# A minibinder on the strands and helix of a bacterial glutamine cyclotransferase

The surface covered by this minibinder combined acidic and nonpolar side chains on the strands of a bacterial glutamine cyclotransferase with a neighbouring, largely hydrophobic helical stretch. All structures and effects on binding described here were computed, and none was measured in a laboratory.

Target sequence: MGGLTHNDKSIYKSDGTEKIWLLNPETLVEEEYIQVFTNKGKIIGINEMEWIDGKIFANRYQKDGVAIINPKNGAVIGVIDFSPLKKLVTQHDG

Starting binder, 84 residues: QSAARQIRLLIEYFFALAKRVKDPKKLARIIVRSLVRFFEGLPDLSKEDVNELREALEAIMKKFGIDDDEVKKALKRLKKKKAQ

A model of the two together, with the target as the first chain:
């Protein structure tokens, strides 16, 4: 499944891939998309999202943080990293 | 101790970030949902770790006026896993 968020102009939908779709606000048809990426490549599993201060904050299915995404091009511009909490239980196997 | 410290550091980072955003309630909502889902994916959590998470999430939700049934349900699932 995925997530939805919006600003005053656009509706954004994730589908668990690396894409965030831009929907027509009247018809809800997927018209365009951005692809979420870092300098290491595309980031799959985009799930729940919120629109905050002109940016998309998104988590990933079964992953360890919240990405802060530039909605114009999909670049990850920040991360809230939960991975230090994995030391409590088992080694992360990526 | 280590769990409580790491959770506290993450929460302090969240509060610092929340001061810089215009809609900290939306930030709080994505954080509490993301954190509880992350914990559900971790094996072998202790009862103390689950309790520390619960206290932190409830504090955030109270501070920002969030009533999130999905977070509450997820916390119940985590407690059941440890009460076994």
């Amino acid at each position: 499944m995925g997530g939805l968020t919006h600003n005053d102009k656009s509706i954004y939908k994730s589908d668990g891939t690396e894409k965030i779709w831009l929907l027509n606000p009247e018809t809800l048809v997927e018209e365009e998309y951005i692809q979420v990426f870092t300098n290491k490549g595309k980031i799959i599993g985009i799930n729940e999202m919120e629109w905050i201060d002109g940016k998309i904050f998104a988590n990933r299915y079964q992953k360890d943080g919240v990405a802060i995404i530039n909605p114009k091009n999909g670049a990850v511009i920040g991360v809230i990293d939960f991975s230090p909490l994995k030391k409590l239980v088992t080694q992360h196997d990526g | 101790q280590s769990a409580a410290r790491q959770i506290r550091l993450l929460i302090e980072y969240f509060f610092a970030l929340a001061k810089r955003v215009k809609d900290p309630k939306k930030l709080a909502r994505i954080i509490v949902r993301s954190l509880v889902r992350f914990f559900e994916g971790l094996p072998d959590l202790s009862k103390e770790d689950v309790n520390e998470l619960r206290e932190a999430l409830e504090a955030i939700m109270k501070k920002f006026g969030i009533d999130d049934d999905e977070v509450k349900k997820a916390l119940k699932r985590l407690k059941k896993k440890k009460a076994q």

The binder's second helix initially made most of the contacts, reaching from the target's E48 and E50 to its F82 and L85. Each round mutated the baseline, meaning the best binder so far.

## Round 1: I31F

Predicted affinity after I31F stood above that of the starting design. In the second helix, isoleucine had packed against the target's I80, whereas phenylalanine reached both I80 and F82. The larger ring probably covered this nonpolar patch more fully. The variant became the baseline.

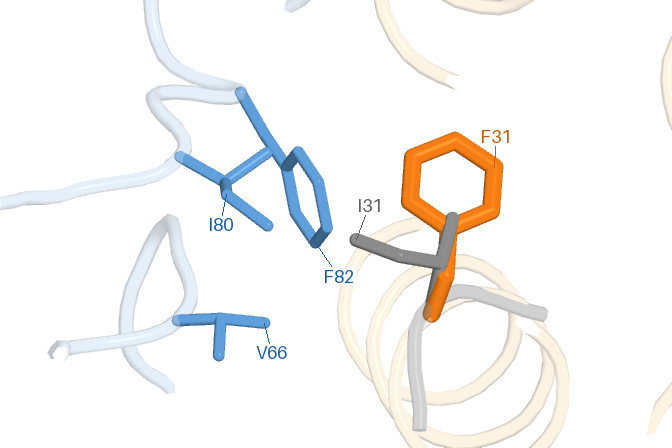
I31F beside target V66, I80 and F82, with the old side chain gray, the new one orange and target residues blue. Here and below, any dashes link polar atoms that lie close in one sampled model; only those that persist from model to model count as bonds in the text.

## Round 2: Y13R/K22S/F39I

Y13R/K22S/F39I improved on the baseline in predicted binding. Binder loop residue 22 kept its backbone hydrogen bond to target D53, and serine added another hydrogen bond. Positions 13 and 39 lost steady contact with target I80 and L85, respectively. The new bond may have helped, but its effect was not isolated. All three mutations were carried forward.

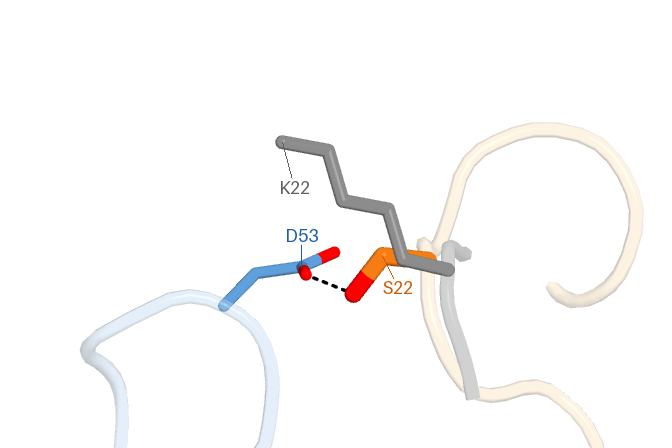
K22S beside target D53.

## Round 3: D23A

The D23A variant's modelled grip was about as tight as before. Either side chain at this loop position only grazed target I52, suggesting little role in recognition. The baseline stayed.

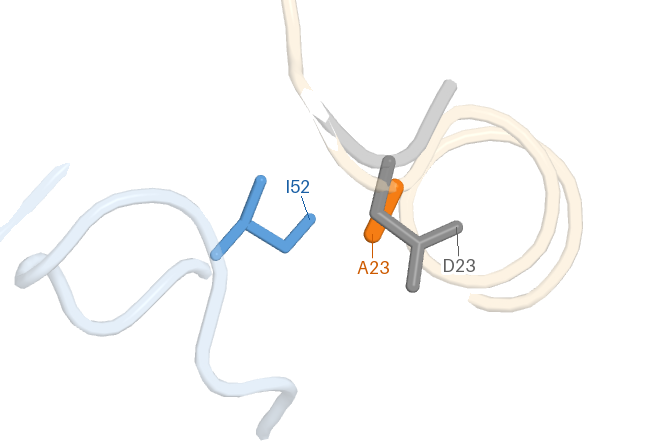
D23A beside target I52.

## Round 4: F31I/L42I/F64Y

F31I/L42I/F64Y weakened predicted binding and was discarded. Restoring isoleucine at binder position 31 traded target F82 for V66. Loop residue 42 added target L85 to its V89 contact, and position 64 remained outside the interface. Losing the ring at 31 was the likeliest cause, given round 1.

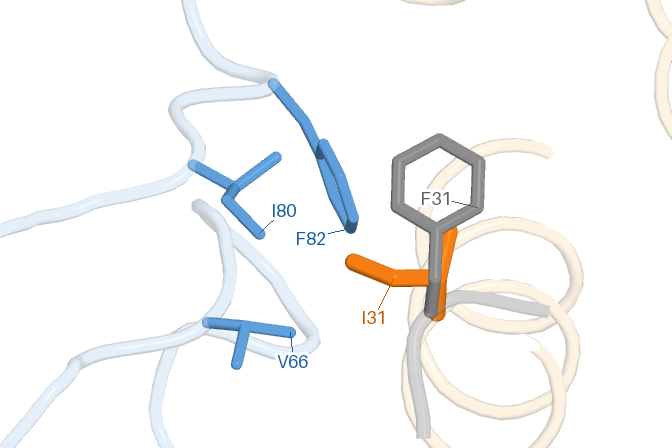
F31I beside target V66, I80 and F82.

## Round 5: V21I/S34A/F38H

Computed affinity after V21I/S34A/F38H fell below the baseline's. Binder residue 21 still touched target I52, but alanine at 34 lost the hydrogen bond to N59. Histidine at 38 gave up target L85 while hydrogen-bonding to the F82 backbone. Either loss could have counted against the set, which was dropped.

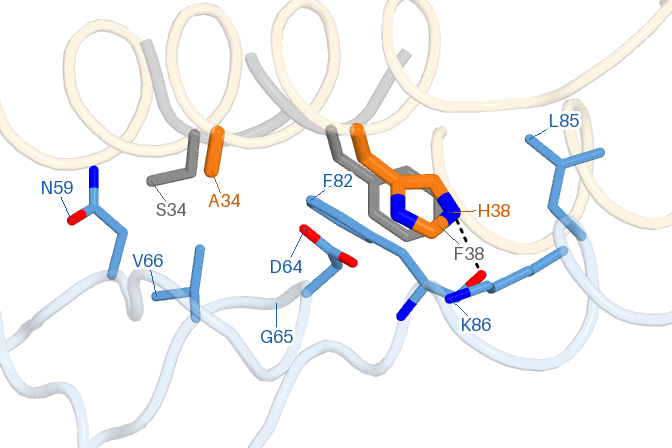
F38H and S34A near target N59, F82, L85 and K86.

## Round 6: L27Y/I30L/R33N

L27Y/I30L/R33N, all in the second helix, was predicted to bind worse than the baseline. Tyrosine kept target F57 but lost I52, and leucine exchanged target M49 and E50 for E48 and V66. The short, neutral asparagine lost arginine's salt bridge to target E48. The causes could not be separated, and none of the mutations was kept.

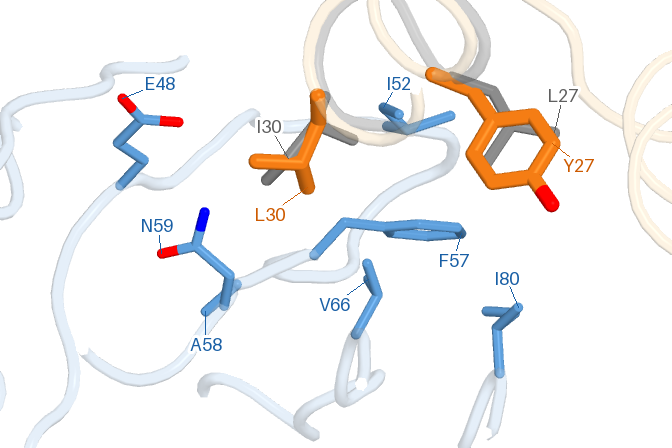
I30L and L27Y near target E48, I52, F57 and V66.

## Round 7: I30A/L42M

The I30A/L42M variant's predicted grip was far looser, and it was set aside. No reliable placement on the target emerged, so its contacts were unknown. Binder I30 had rested against target M49, E50, F57 and A58, and alanine plausibly left a gap there, although L42M may have contributed.

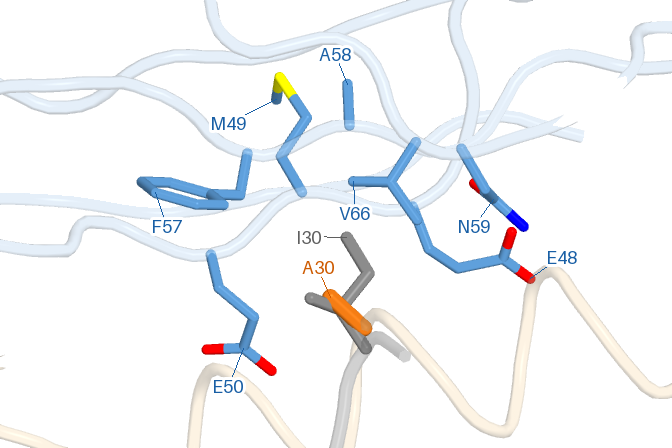
I30A near target M49, E50, F57 and A58.

## Round 8: L10I/D44E/D49N

L10I/D44E/D49N left predicted binding essentially unchanged and was not adopted. Isoleucine in the first helix preserved leucine's packing against target F82 and L85, as suited a similar nonpolar side chain. Binder positions 44 and 49 had little contact before or after.

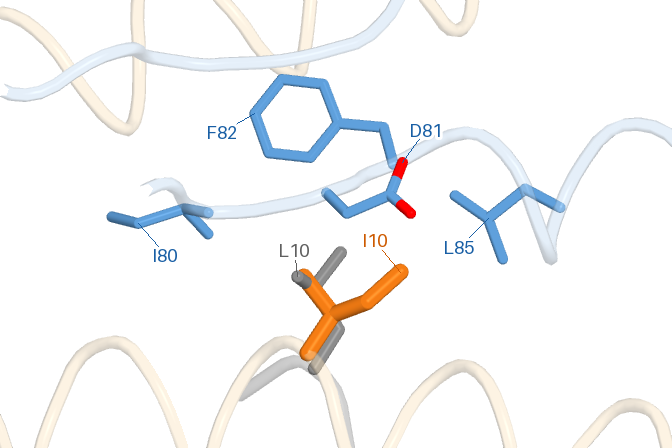
L10I beside target F82 and L85.

## Round 9: Q6M/F38Y/D69E

Expected affinity after Q6M/F38Y/D69E stood level with the baseline's, so the baseline remained. Tyrosine retained phenylalanine's contacts with target D64, F82, L85 and K86 and added K63, suggesting room for a hydroxyl. Methionine reached target K87, while binder residue 69 made no lasting contact.

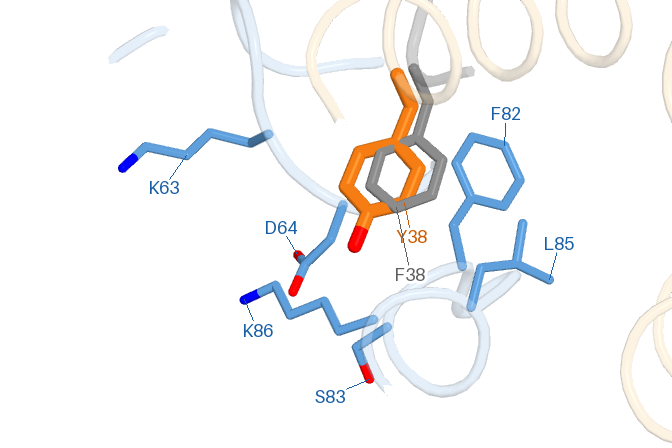
F38Y near target K63, D64, F82, L85 and K86.

## Round 10: L27A

L27A came out worse than the baseline in predicted binding and was rejected. Leucine had packed against target I52 and F57, whereas alanine merely brushed I52. Binder L17 gained contact with F57, but apparently could not make up for the lost hydrophobic bulk.

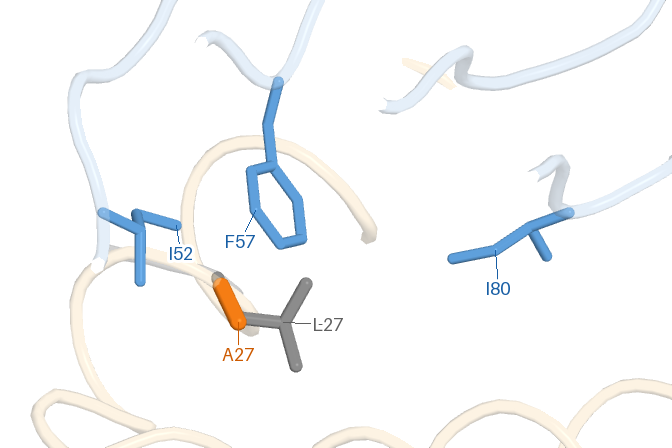
L27A beside target I52, F57 and I80.

## Round 11: S34P/L42K

The S34P/L42K variant's computed hold was far looser than before. Proline stayed against target N59 and F82 but lost the hydrogen bond, and may have distorted the second helix. Lysine lost leucine's contact with target V89, as did the adjacent binder P43. Both mutations were discarded.

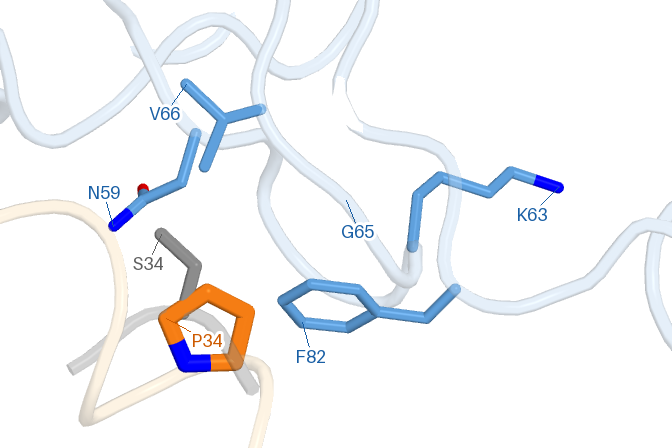
S34P beside target N59 and F82.

## Round 12: S22Q/R33K/L35N

S22Q/R33K/L35N greatly weakened predicted binding and was dropped. Glutamine kept only the backbone hydrogen bond to target D53, and lysine touched E48 without a salt bridge. Asparagine placed a polar amide against target F82, plausibly a poor substitute for leucine. Any of these could have contributed.

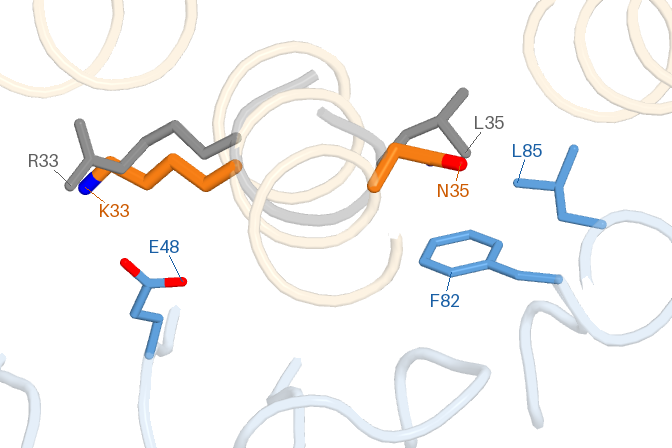
L35N and R33K near target E48, F82 and L85.

## Round 13: L17I/L42F/L45A

Modelled affinity after L17I/L42F/L45A roughly matched the baseline's. Binder residue 17 stayed against target I80. In the loop, phenylalanine spread from target V89 onto L85 and K86, while alanine lost most contact with L88 and V89. Gains and losses may have cancelled, and the baseline was retained.

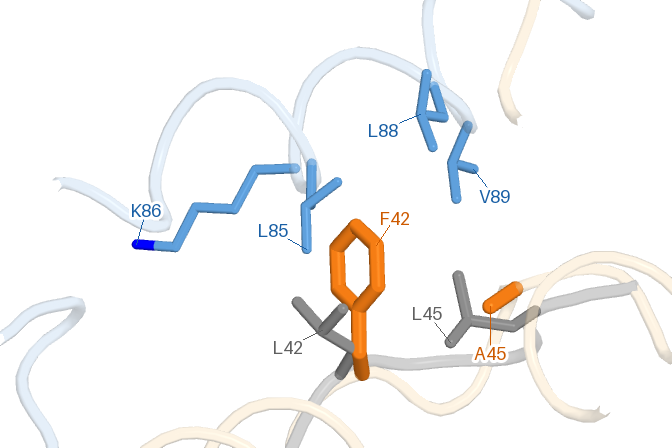
L42F and L45A near target L85, K86, L88 and V89.

## Round 14: R20Q/L35F/F38L

R20Q/L35F/F38L was predicted to bind far worse than the baseline and was not kept. Binder residue 20 still only skimmed target D53. Contact with target L85 passed from position 38 to 35, and binder I30 lost target E50 and F57. Moving the ring along the helix may have unsettled its fit.

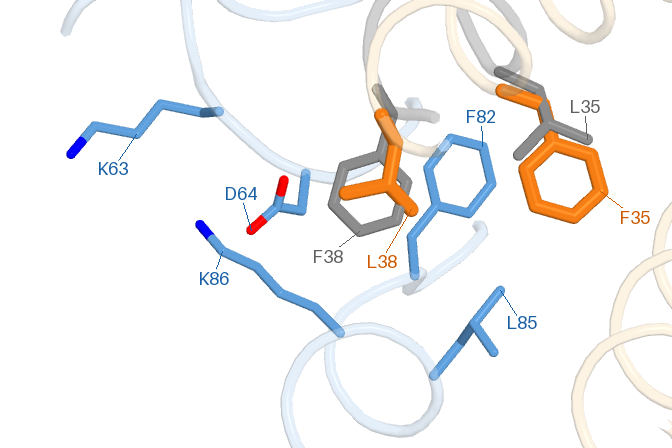
F38L and L35F near target D64, F82, L85 and K86.

## Round 15: R33H/L42Q

The R33H/L42Q variant's expected grip was neither tighter nor looser, leaving the baseline in place. Histidine replaced the salt bridge to target E48 with a hydrogen bond and packing, while glutamine gave up V89. Neither original contact therefore seemed indispensable.

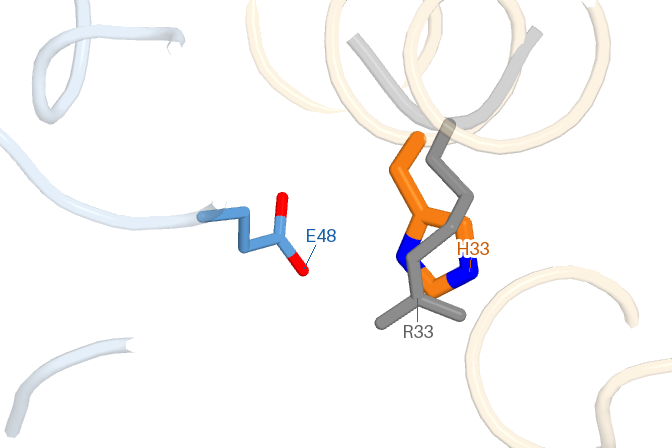
R33H beside target E48.

## Round 16: I30K

I30K weakened predicted binding and was rejected. Lysine hydrogen-bonded to target N59 and the E48 backbone, but lost isoleucine's packing on M49, F57 and A58. Binder R29 also lost its salt bridge to target E50. Despite the nearby acids, this site appeared to prefer nonpolar packing to a positive charge.

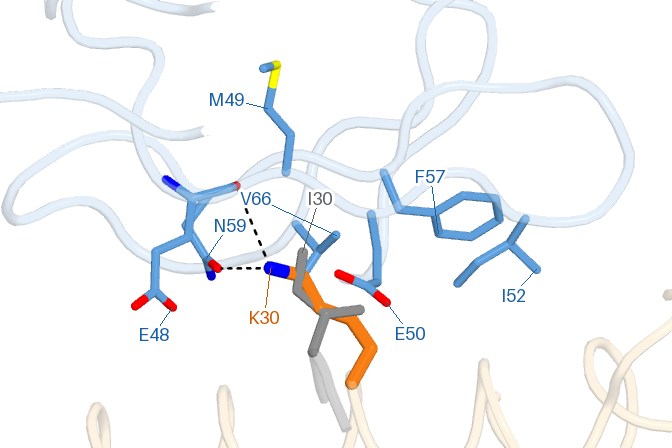
I30K near target E48, M49, E50, F57 and N59.

## Round 17: A3I/L10K/L27R

Predicted affinity after A3I/L10K/L27R lay far below the baseline's. Isoleucine added target L85 to its L88 contact, but lysine scarcely reached F82 and L85, and arginine lost I52. The binder shifted, breaking its hydrogen bonds to target D53 and N59. Charges on these nonpolar patches were a likely cause, and the set was discarded.

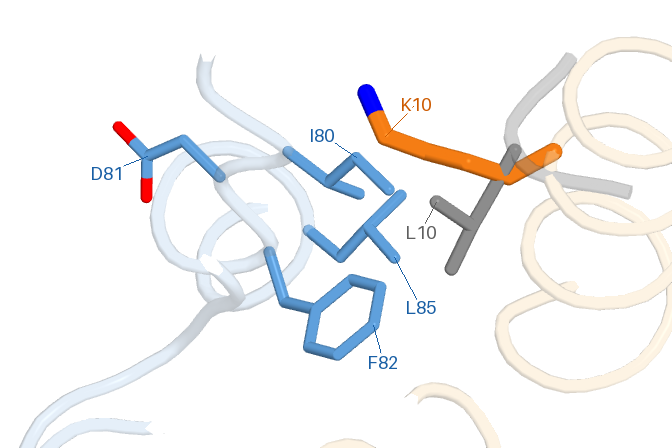
L10K near target D81, F82 and L85.

## Round 18: V21L/L45I

V21L/L45I bettered the baseline in computed binding, and both mutations were kept. The longer leucine at loop position 21 reached target F57 as well as I52, while isoleucine at 45 retained V89 but lost L88. Binder I30 exchanged target F57 for N59. The added reach at 21 may explain the gain, though it was not tested alone.

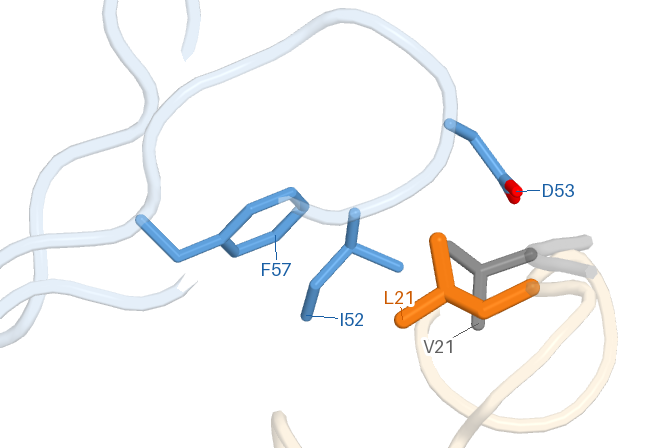
V21L beside target I52, D53 and F57.

## What the predictions favored

The best design came from round 18 and carried Y13R/V21L/K22S/I31F/F39I/L45I. It was predicted to bind far better than the starting design, with a confidently modelled interface.

Final binder: QSAARQIRLLIERFFALAKRLSDPKKLARIFVRSLVRFIEGLPDISKEDVNELREALEAIMKKFGIDDDEVKKALKRLKKKKAQ

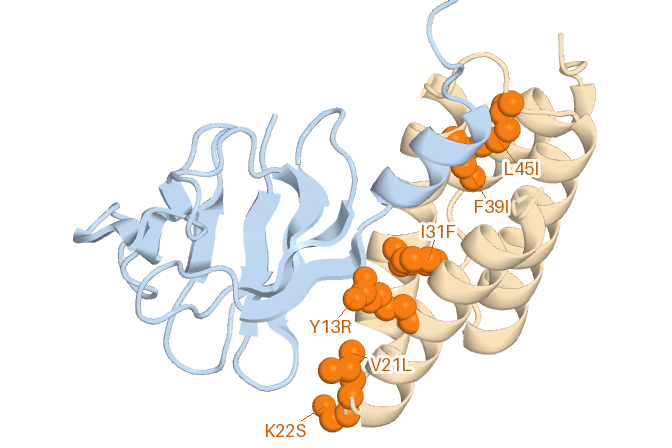
The final complex, with the target pale blue, the binder pale orange and side chains that differ from the start as orange spheres.

The predictions favored hydrophobic coverage of the target's strands and helix. Single mutations supported binder F31 against target I80 and F82, L27 near I52 and F57, and nonpolar I30 over M49 and A58. Combined mutations pointed less firmly to leucine at 21, aliphatic residues at 10 and 35, and phenylalanine or tyrosine at 38, facing target F82 and L85.

The favored polar contacts were hydrogen bonds from binder S22 and S34 to target D53 and N59, and salt bridges from R29 and R33 to E50 and E48, although histidine was tolerated at 33. Binder positions 23, 42 and 45 accepted some variation. The changes to avoid were shrinking position 27 or charging position 30 and, on evidence from combinations, shrinking 30, charging 10 or 27, placing proline at 34 or asparagine at 35, and removing the ring at 38.